# Mutating a minibinder against a sugar epimerase

The target is dTDP-4-dehydrorhamnose 3,5-epimerase from the Parcubacteria group.

Target sequence: MTTKKIQQPILLQEWQFFDKRGKFLPSKLNNGWIQQNVSTNSRGTLRGMHFQIGNFAQAKLVRVLSGSVIDVVIDLRNIPENKNYLDVKAYHLTHYENAHNHPTLFVPKGFAHGFLTLEDNTIFEYKIATQYSKENERSIHYKSFVIFEELFKKYNISQTELNISNKDLEAPTLQEWIAINEDVLPKNF

Starting binder: MIEIEKLFFDEDGEIVAFETADGEKIDLEQSERIRSIMPVKLQDGRKAFLVVETDGVVQLVED

Predicted structure:
């Protein structure tokens, strides 16, 4: 067997079952993830960009149980060996009613995470491997990333349809975050 | 970090132990360093495992 540290987001699959009644996604409680969050989202809901820092940096496992999002991640690991610092990646996450596989995105520690919701009644699930810490949570304003303007155009989402929390609208820009010069991972990581 | 060489399964297919690169066999329930080992699939359909460590680091183990 080959063990790898996961250094980049990776799109995986989980098992699901289905028949004429619908689908069934088993999830064991003893799976190592310490918290599971589920949100319901309307078309145009944008959440992010969120992360935690230091010893509270979080790995996440993310999937859409119903509906569709574009999941966006940015690499905040400002270390010499990381040639992908500030790279932005996007993943179209959706659900399948008639398949034995369900898409699941793994996001490593040191990435900021957000998403744009494409459909009403979207059910977004994520699991975290590190405890929530209000003191260590950070945000970056979504307008820092040109990809969101591209997505608004691609999916015909007007500015008046965007549904964004006040907390996310008050977040610092990426430039302001960089100027703070705060490490996203512990120095001994 | 823990390098895993082998996984051990019970009669029901549940992961119950692992062997490190040093040859140490550790029961999963007794481990202080690994919370759980979660089966997943790669995009090509091959089986893999997410190894969730107690400090929240997650590794990928491929066959």
């Amino acid at each position: 067997m080959t063990t790898k540290k996961i250094q980049q987001p990776i799109l995986l699959q989980e098992w699901q079952f289905f028949d004429k009644r619908g689908k069934f996604l088993p999830s064991k409680l003893n799976n190592g993830w310490i918290q599971q969050n589920v949100s319901t989202n309307s078309r145009g809901t944008l959440r992010g960009m969120h992360f935690q820092i230091g010893n509270f940096a979080q790995a996440k496992l993310v999937r859409v149980l119903s509906g569709s999002v574009i999941d966006v991640v940015i690499d905040l690991r400002n270390i010499p060996e990381n040639k992908n610092y500030l790279d932005v990646k996007a993943y179209h996450l959706t659900h399948y009613e008639n398949a034995h596989n369900h898409p699941t995105l793994f996001v490593p520690k040191g990435f900021a995470h957000g998403f744009l919701t494409l459909e009403d009644n979207t059910i977004f699930e994520y699991k975290i491997a590190t405890q929530y810490s209000k003191e260590n949570e950070r945000s970056i304003h979504y307008k820092s990333f040109v990809i969101f303007e591209e997505l608004f155009k691609k999916y015909n989402i007007s500015q008046t349809e965007l549904n964004i929390s006040n907390k996310d609208l008050e977040a610092p820009t990426l430039q302001e975050w960089i100027a703070i010069n705060e490490d996203v991972l512990p120095k001994n990581f | 970090m823990i390098e895993i060489e082998k996984l051990f399964f019970d009669e029901d297919g549940e992961i119950v132990a692992f062997e490190t690169a040093d040859g140490e066999k550790i029961d999963l329930e007794q481990s202080e360093r690994i919370r759980s080992i979660m089966p997943v699939k790669l995009q090509d359909g091959r089986k893999a495992f997410l190894v969730v460590e107690t400090d929240g680091v997650v590794q990928l183990v491929e066959d």

All structures and binding outcomes here are computed predictions, not measurements.

## Candidate 1

Q: Binder loop residues E14, Q43 and D63 respectively salt-bridge target K28, contact L11 and graze M1. What do E14R, Q43E and D63E do?

A: Predicted binding is greatly reduced. Both new glutamates keep the old contacts, but R14 puts a positive charge beside target K28, probably replacing attraction with repulsion.

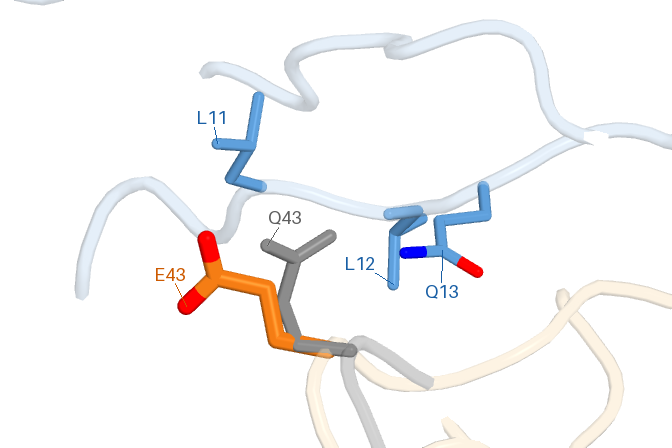
Q43E near target L11, L12 and Q13, with the old side chain gray, the new orange and target residues blue. The close-ups each come from a single predicted structure, whose polar contacts are dashed; the text counts only contacts that most of the models share.

## Candidate 2

Q: Binder E5 grazes target M1, E14 pairs with K28, and strand residue V57 touches F189. How do E5N, E14D and V57P fare?

A: This is a much poorer predicted binder. D14 keeps the salt bridge and P57 adds target K5, but contacts elsewhere with Q13, W15 and N30 disappear. Proline may suit the strand poorly.

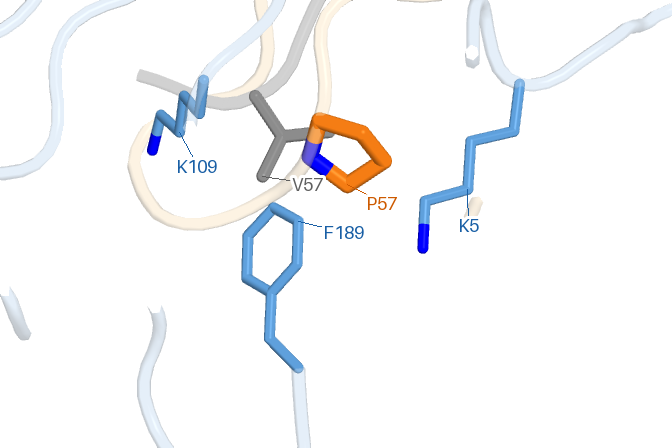
V57P beside target K5, K109 and F189.

## Candidate 3

Q: Binder E3 grazes target T3, D55's backbone bonds to K109, and L60 pairs backbones with K4 while touching I6. What follows from E3Q, D55T and L60K?

A: A far weaker binder is expected. No reliable bound arrangement emerges, so contacts cannot explain it, though lysine may be unwelcome beside the target's hydrophobic I6.

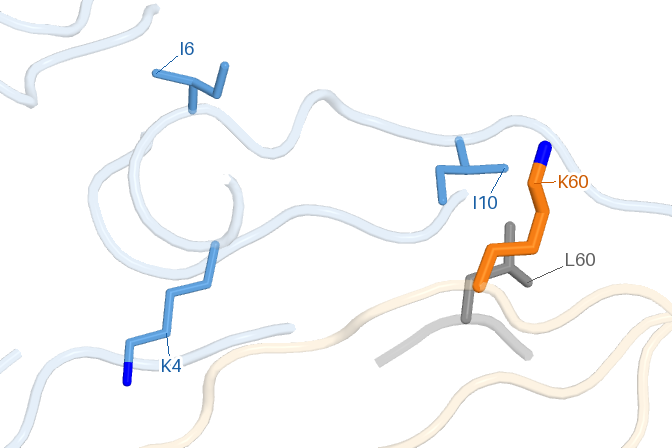
L60K with target K4, I6 and I10.

## Candidate 4

Q: On the binder's strands, V40 touches target L12, F49 touches M1, and L60 holds K4 and I6. What about V40I, F49V and L60N?

A: Predicted binding falls sharply. I40 keeps its contact, V49 has no stable partner, and N60 moves to target Q7 and I10. Losing two large hydrophobic side chains plausibly releases the target's N-terminus.

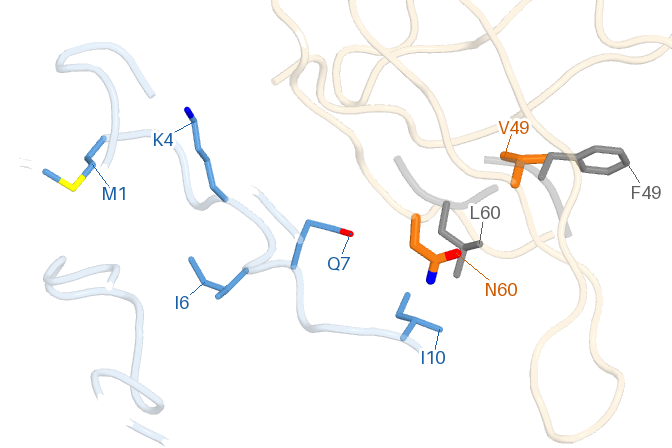
L60N and F49V with target M1, K4, I6, Q7 and I10.

## Candidate 5

Q: Binder V40 rests against target L12. What does V40I do alone?

A: Predicted binding is essentially unchanged, and the starting design remains the current lead. I40 also reaches target Q13 and E14, without evident benefit. This points to the other mutations for candidate 4's decline.

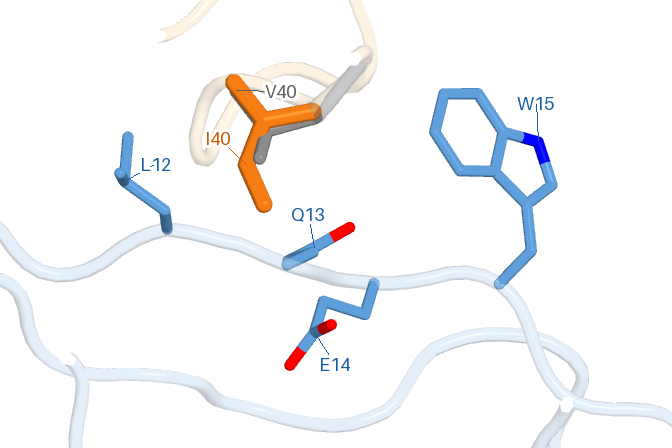
V40I beside target L12, Q13, E14 and W15.

## Candidate 6

Q: V57, on the binder's last strand, touches target F189. How does V57D fare?

A: Predicted binding is improved, making this the current lead. D57 still touches F189 and forms a salt bridge with the target's loop residue K109, the likely source of the gain.

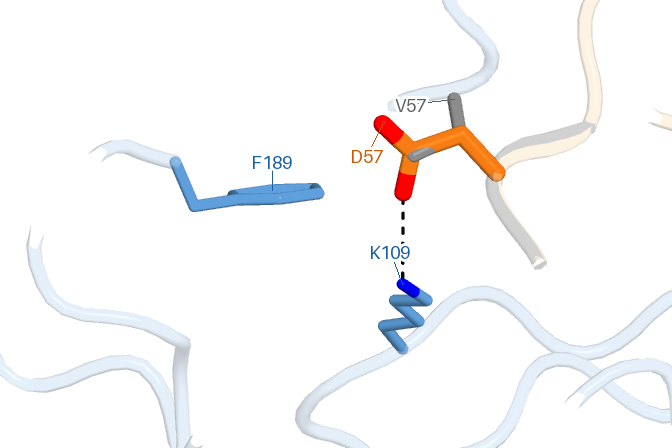
V57D beside target K109 and F189.

## Candidate 7

Q: Binder Q43 touches target L11, L50 meets L12 and L61, and V61 meets M1 and T3. What do Q43Y, L50I and V61I bring?

A: The candidate is expected to be a much weaker binder than the current lead. Y43 gains contacts around target L11 to Q13, but the binder shifts and loses its K28 salt bridge. I50 trades target L12 for W33, and I61 trades M1 for K5, suggesting that the reshaped strands fit less well.

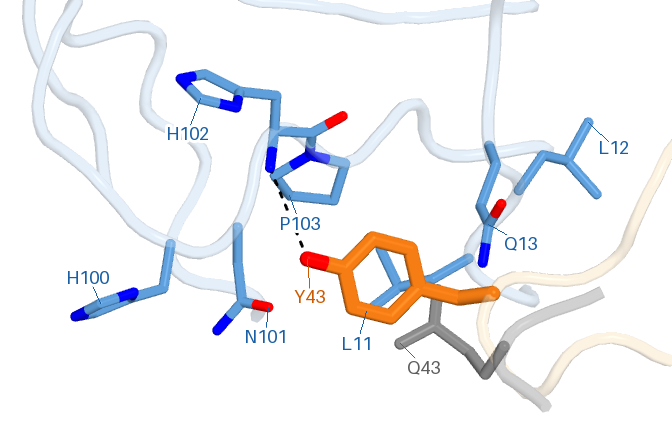
Q43Y among target L11 to Q13 and H100 to P103.

## Candidate 8

Q: Binder K41 contacts target Q13, W15 and N101, V52 touches G32 and W33, and D57 pairs with K109. What happens with K41E, V52T and D57V?

A: Predicted binding is strongly reduced. The binder shifts, E41 keeps only its backbone bond to target Q13, and T52 loses W33. V57 forfeits the salt bridge, which probably contributes.

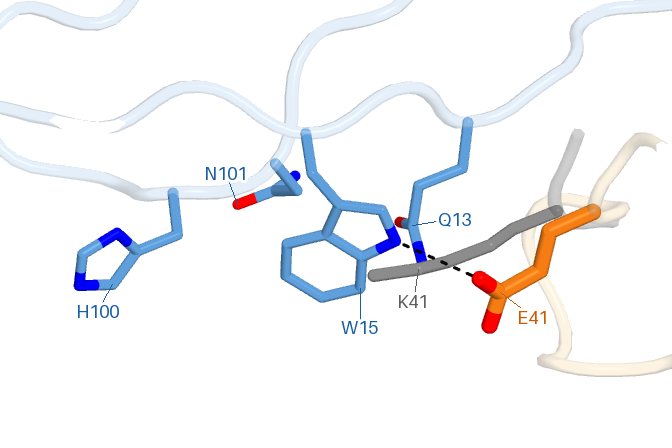
K41E near target Q13, W15, H100 and N101.

## Candidate 9

Q: Binder K47 lies against target W15, D57 pairs with K109, and V58 touches W33 and F106. How do K47F, D57I and V58D compare?

A: They give a far poorer predicted binder. In a shifted complex, F47 loses target W15, I57 touches I6 and F189, and D58 takes over the K109 salt bridge. Placing a charge in an aromatic patch may cost more than that bridge returns.

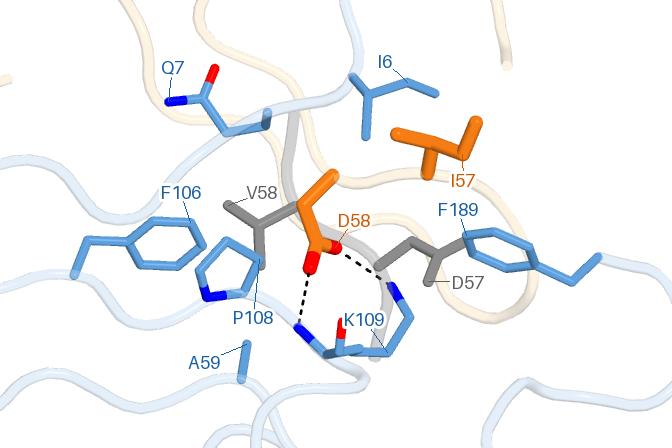
V58D and D57I near target F106, K109 and F189, with the old binder overlaid on the new pose.

## Candidate 10

Q: Binder loop residue I2 only brushes target T3. Does I2V matter?

A: Predicted binding stays about level, so the current lead stands. V2 is similarly peripheral, which probably explains why.

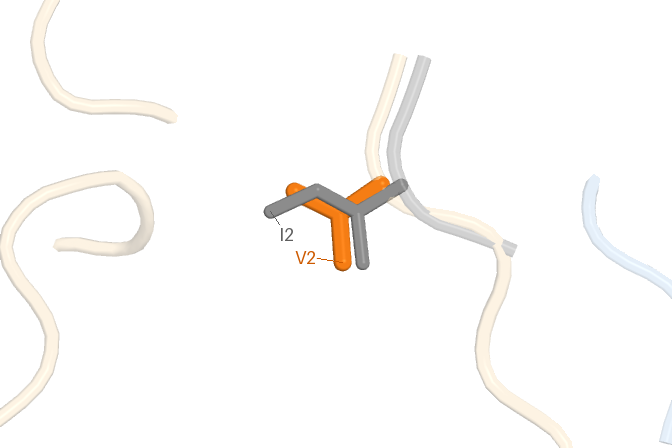
I2V, with no target residue close enough to draw.

## Candidate 11

Q: Binder E14 pairs with target K28, Q43 touches L11, and V61 meets M1 and T3. What results from E14W, Q43Y and V61Y?

A: A much weaker binder is expected. Y43 again gains contacts and Y61 trades target M1 for K5, but the binder shifts and W14 finds no lasting partner. Added aromatic bulk apparently cannot replace the lost salt bridge and N-terminal contacts.

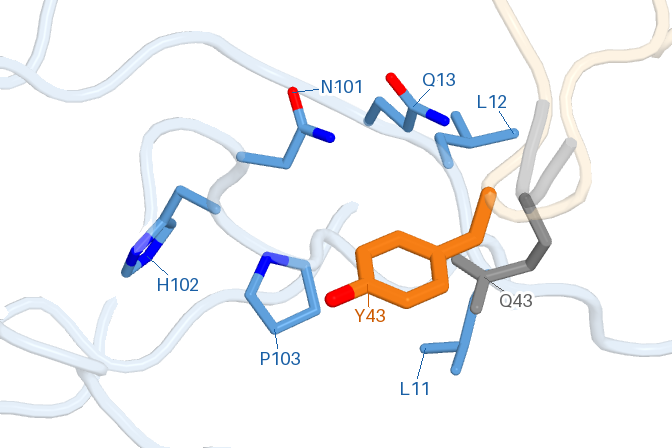
Q43Y beside target L11 to Q13 and N101 to P103.

## Candidate 12

Q: Binder I4's backbone bonds to target T3, S36 bonds to N31, and V52 touches G32 and W33. What do I4Y, S36D and V52A do?

A: Predicted binding drops steeply. Y4 adds packing against target T3 and D36 moves to G32, but A52 loses contact and binder R35 loses its bond to G32. A loosened hold on this target loop seems likely.

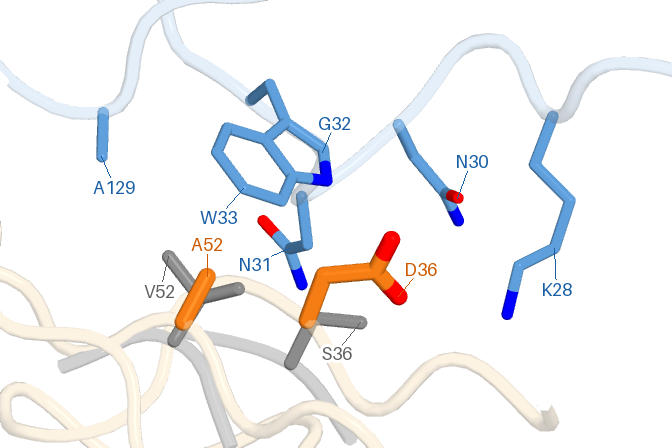
S36D and V52A near target N30 to W33.

## Candidate 13

Q: Binder I4 bonds to target T3, L60 holds K4 and I6, and D63 skims M1. How do I4S, L60W and D63I fare?

A: The result is a much poorer predicted binder. W60 adds target I10, but S4 and I63 lack stable contacts, and packing elsewhere against target M1, T3 and K5 is lost. The target's N-terminus may be less securely seated.

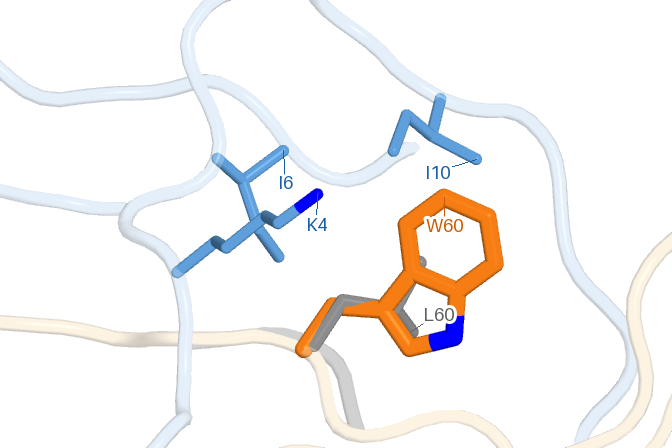
L60W beside target K4, I6 and I10.

## Candidate 14

Q: On the binder's strands, E5 pairs backbones with target M1, S36 bonds to N31, and Q59 touches T3. What follows from E5S, S36A and Q59N?

A: This is a better predicted binder and becomes the current lead. S5 keeps the backbone bond, A36 touches N31 without hydrogen bonding, and N59 makes only glancing contact. Binder V58 gains target A59, but the contacts do not clearly explain the improvement, and no single mutation can be credited.

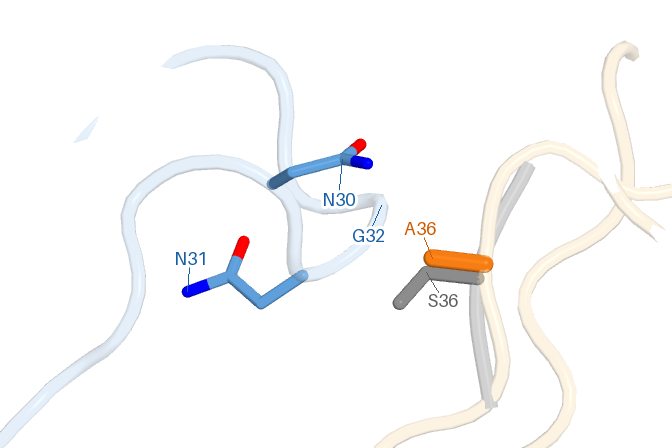
S36A beside target N30, N31 and G32.

## Candidate 15

Q: Binder K6 grazes target M1, L42 grazes L12 and Q13, and E62 pairs backbones with T2 and salt-bridges K4. What about K6L, L42M and E62S?

A: Predicted binding is about the same, and the mutations are not kept. L6 stays peripheral, M42 reaches target I10, and S62 retains only the backbone bond. The salt bridge may be dispensable, or its loss offset.

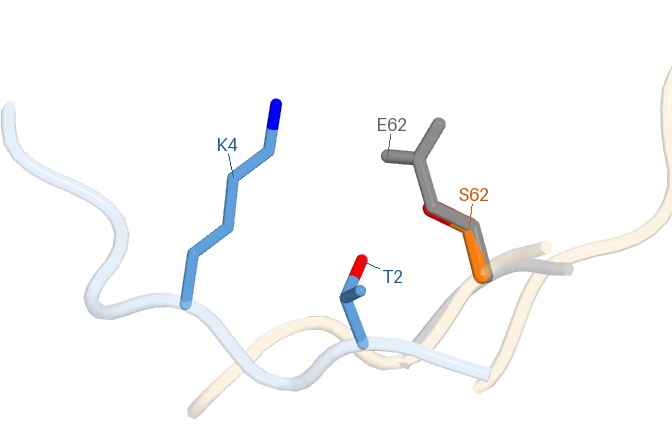
E62S beside target T2 and K4.

## Candidate 16

Q: Binder R35 bonds to the backbones of target G32 and A129, D57 pairs with K109, and V58 touches W33, A59 and F106. What do R35F, D57Q and V58I bring?

A: Predicted binding is greatly reduced. F35 merely touches target G32, Q57 loses the salt bridge, and I58 loses A59. The missing polar interactions are a plausible cause.

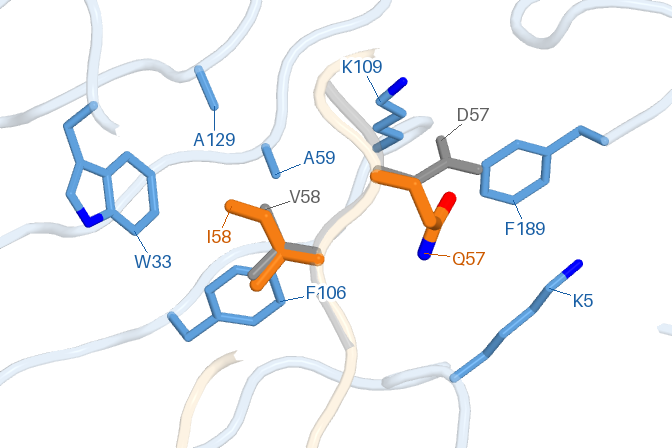
V58I and D57Q near target W33, A59, F106, K109 and F189.

## What the predictions favor

Candidate 14, carrying E5S, S36A, V57D and Q59N, is the best overall and is expected to be a much stronger binder than the starting design.

Final binder: MIEISKLFFDEDGEIVAFETADGEKIDLEQSERIRAIMPVKLQDGRKAFLVVETDGDVNLVED

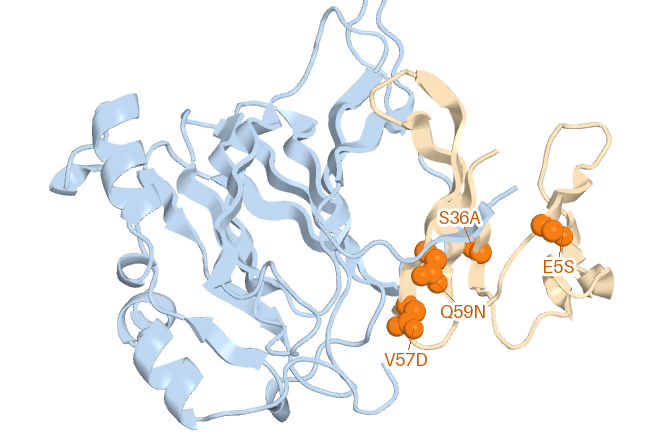
The final complex, with the target pale blue, the binder pale orange and mutated side chains as orange spheres.

The modelled interface rests on backbone pairing, with binder positions 5, 60 and 62 holding the target's N-terminus and position 41 holding Q13. Around this, the predictions favor hydrophobic side chains at binder F49, L50, V52, V58, L60 and V61, and tolerate small ones at 5 and 36.

The clearest preference is aspartate at binder position 57, facing target K109. Combined mutations also suggest keeping the binder's acidic E14 opposite target K28, R35 against the G32 and A129 backbones, and K41 beside W15 and N101. The predictions appear to disfavor like charges side by side, charges in hydrophobic patches, and bulky replacements that gain local contacts while loosening the hold on the target's N-terminus.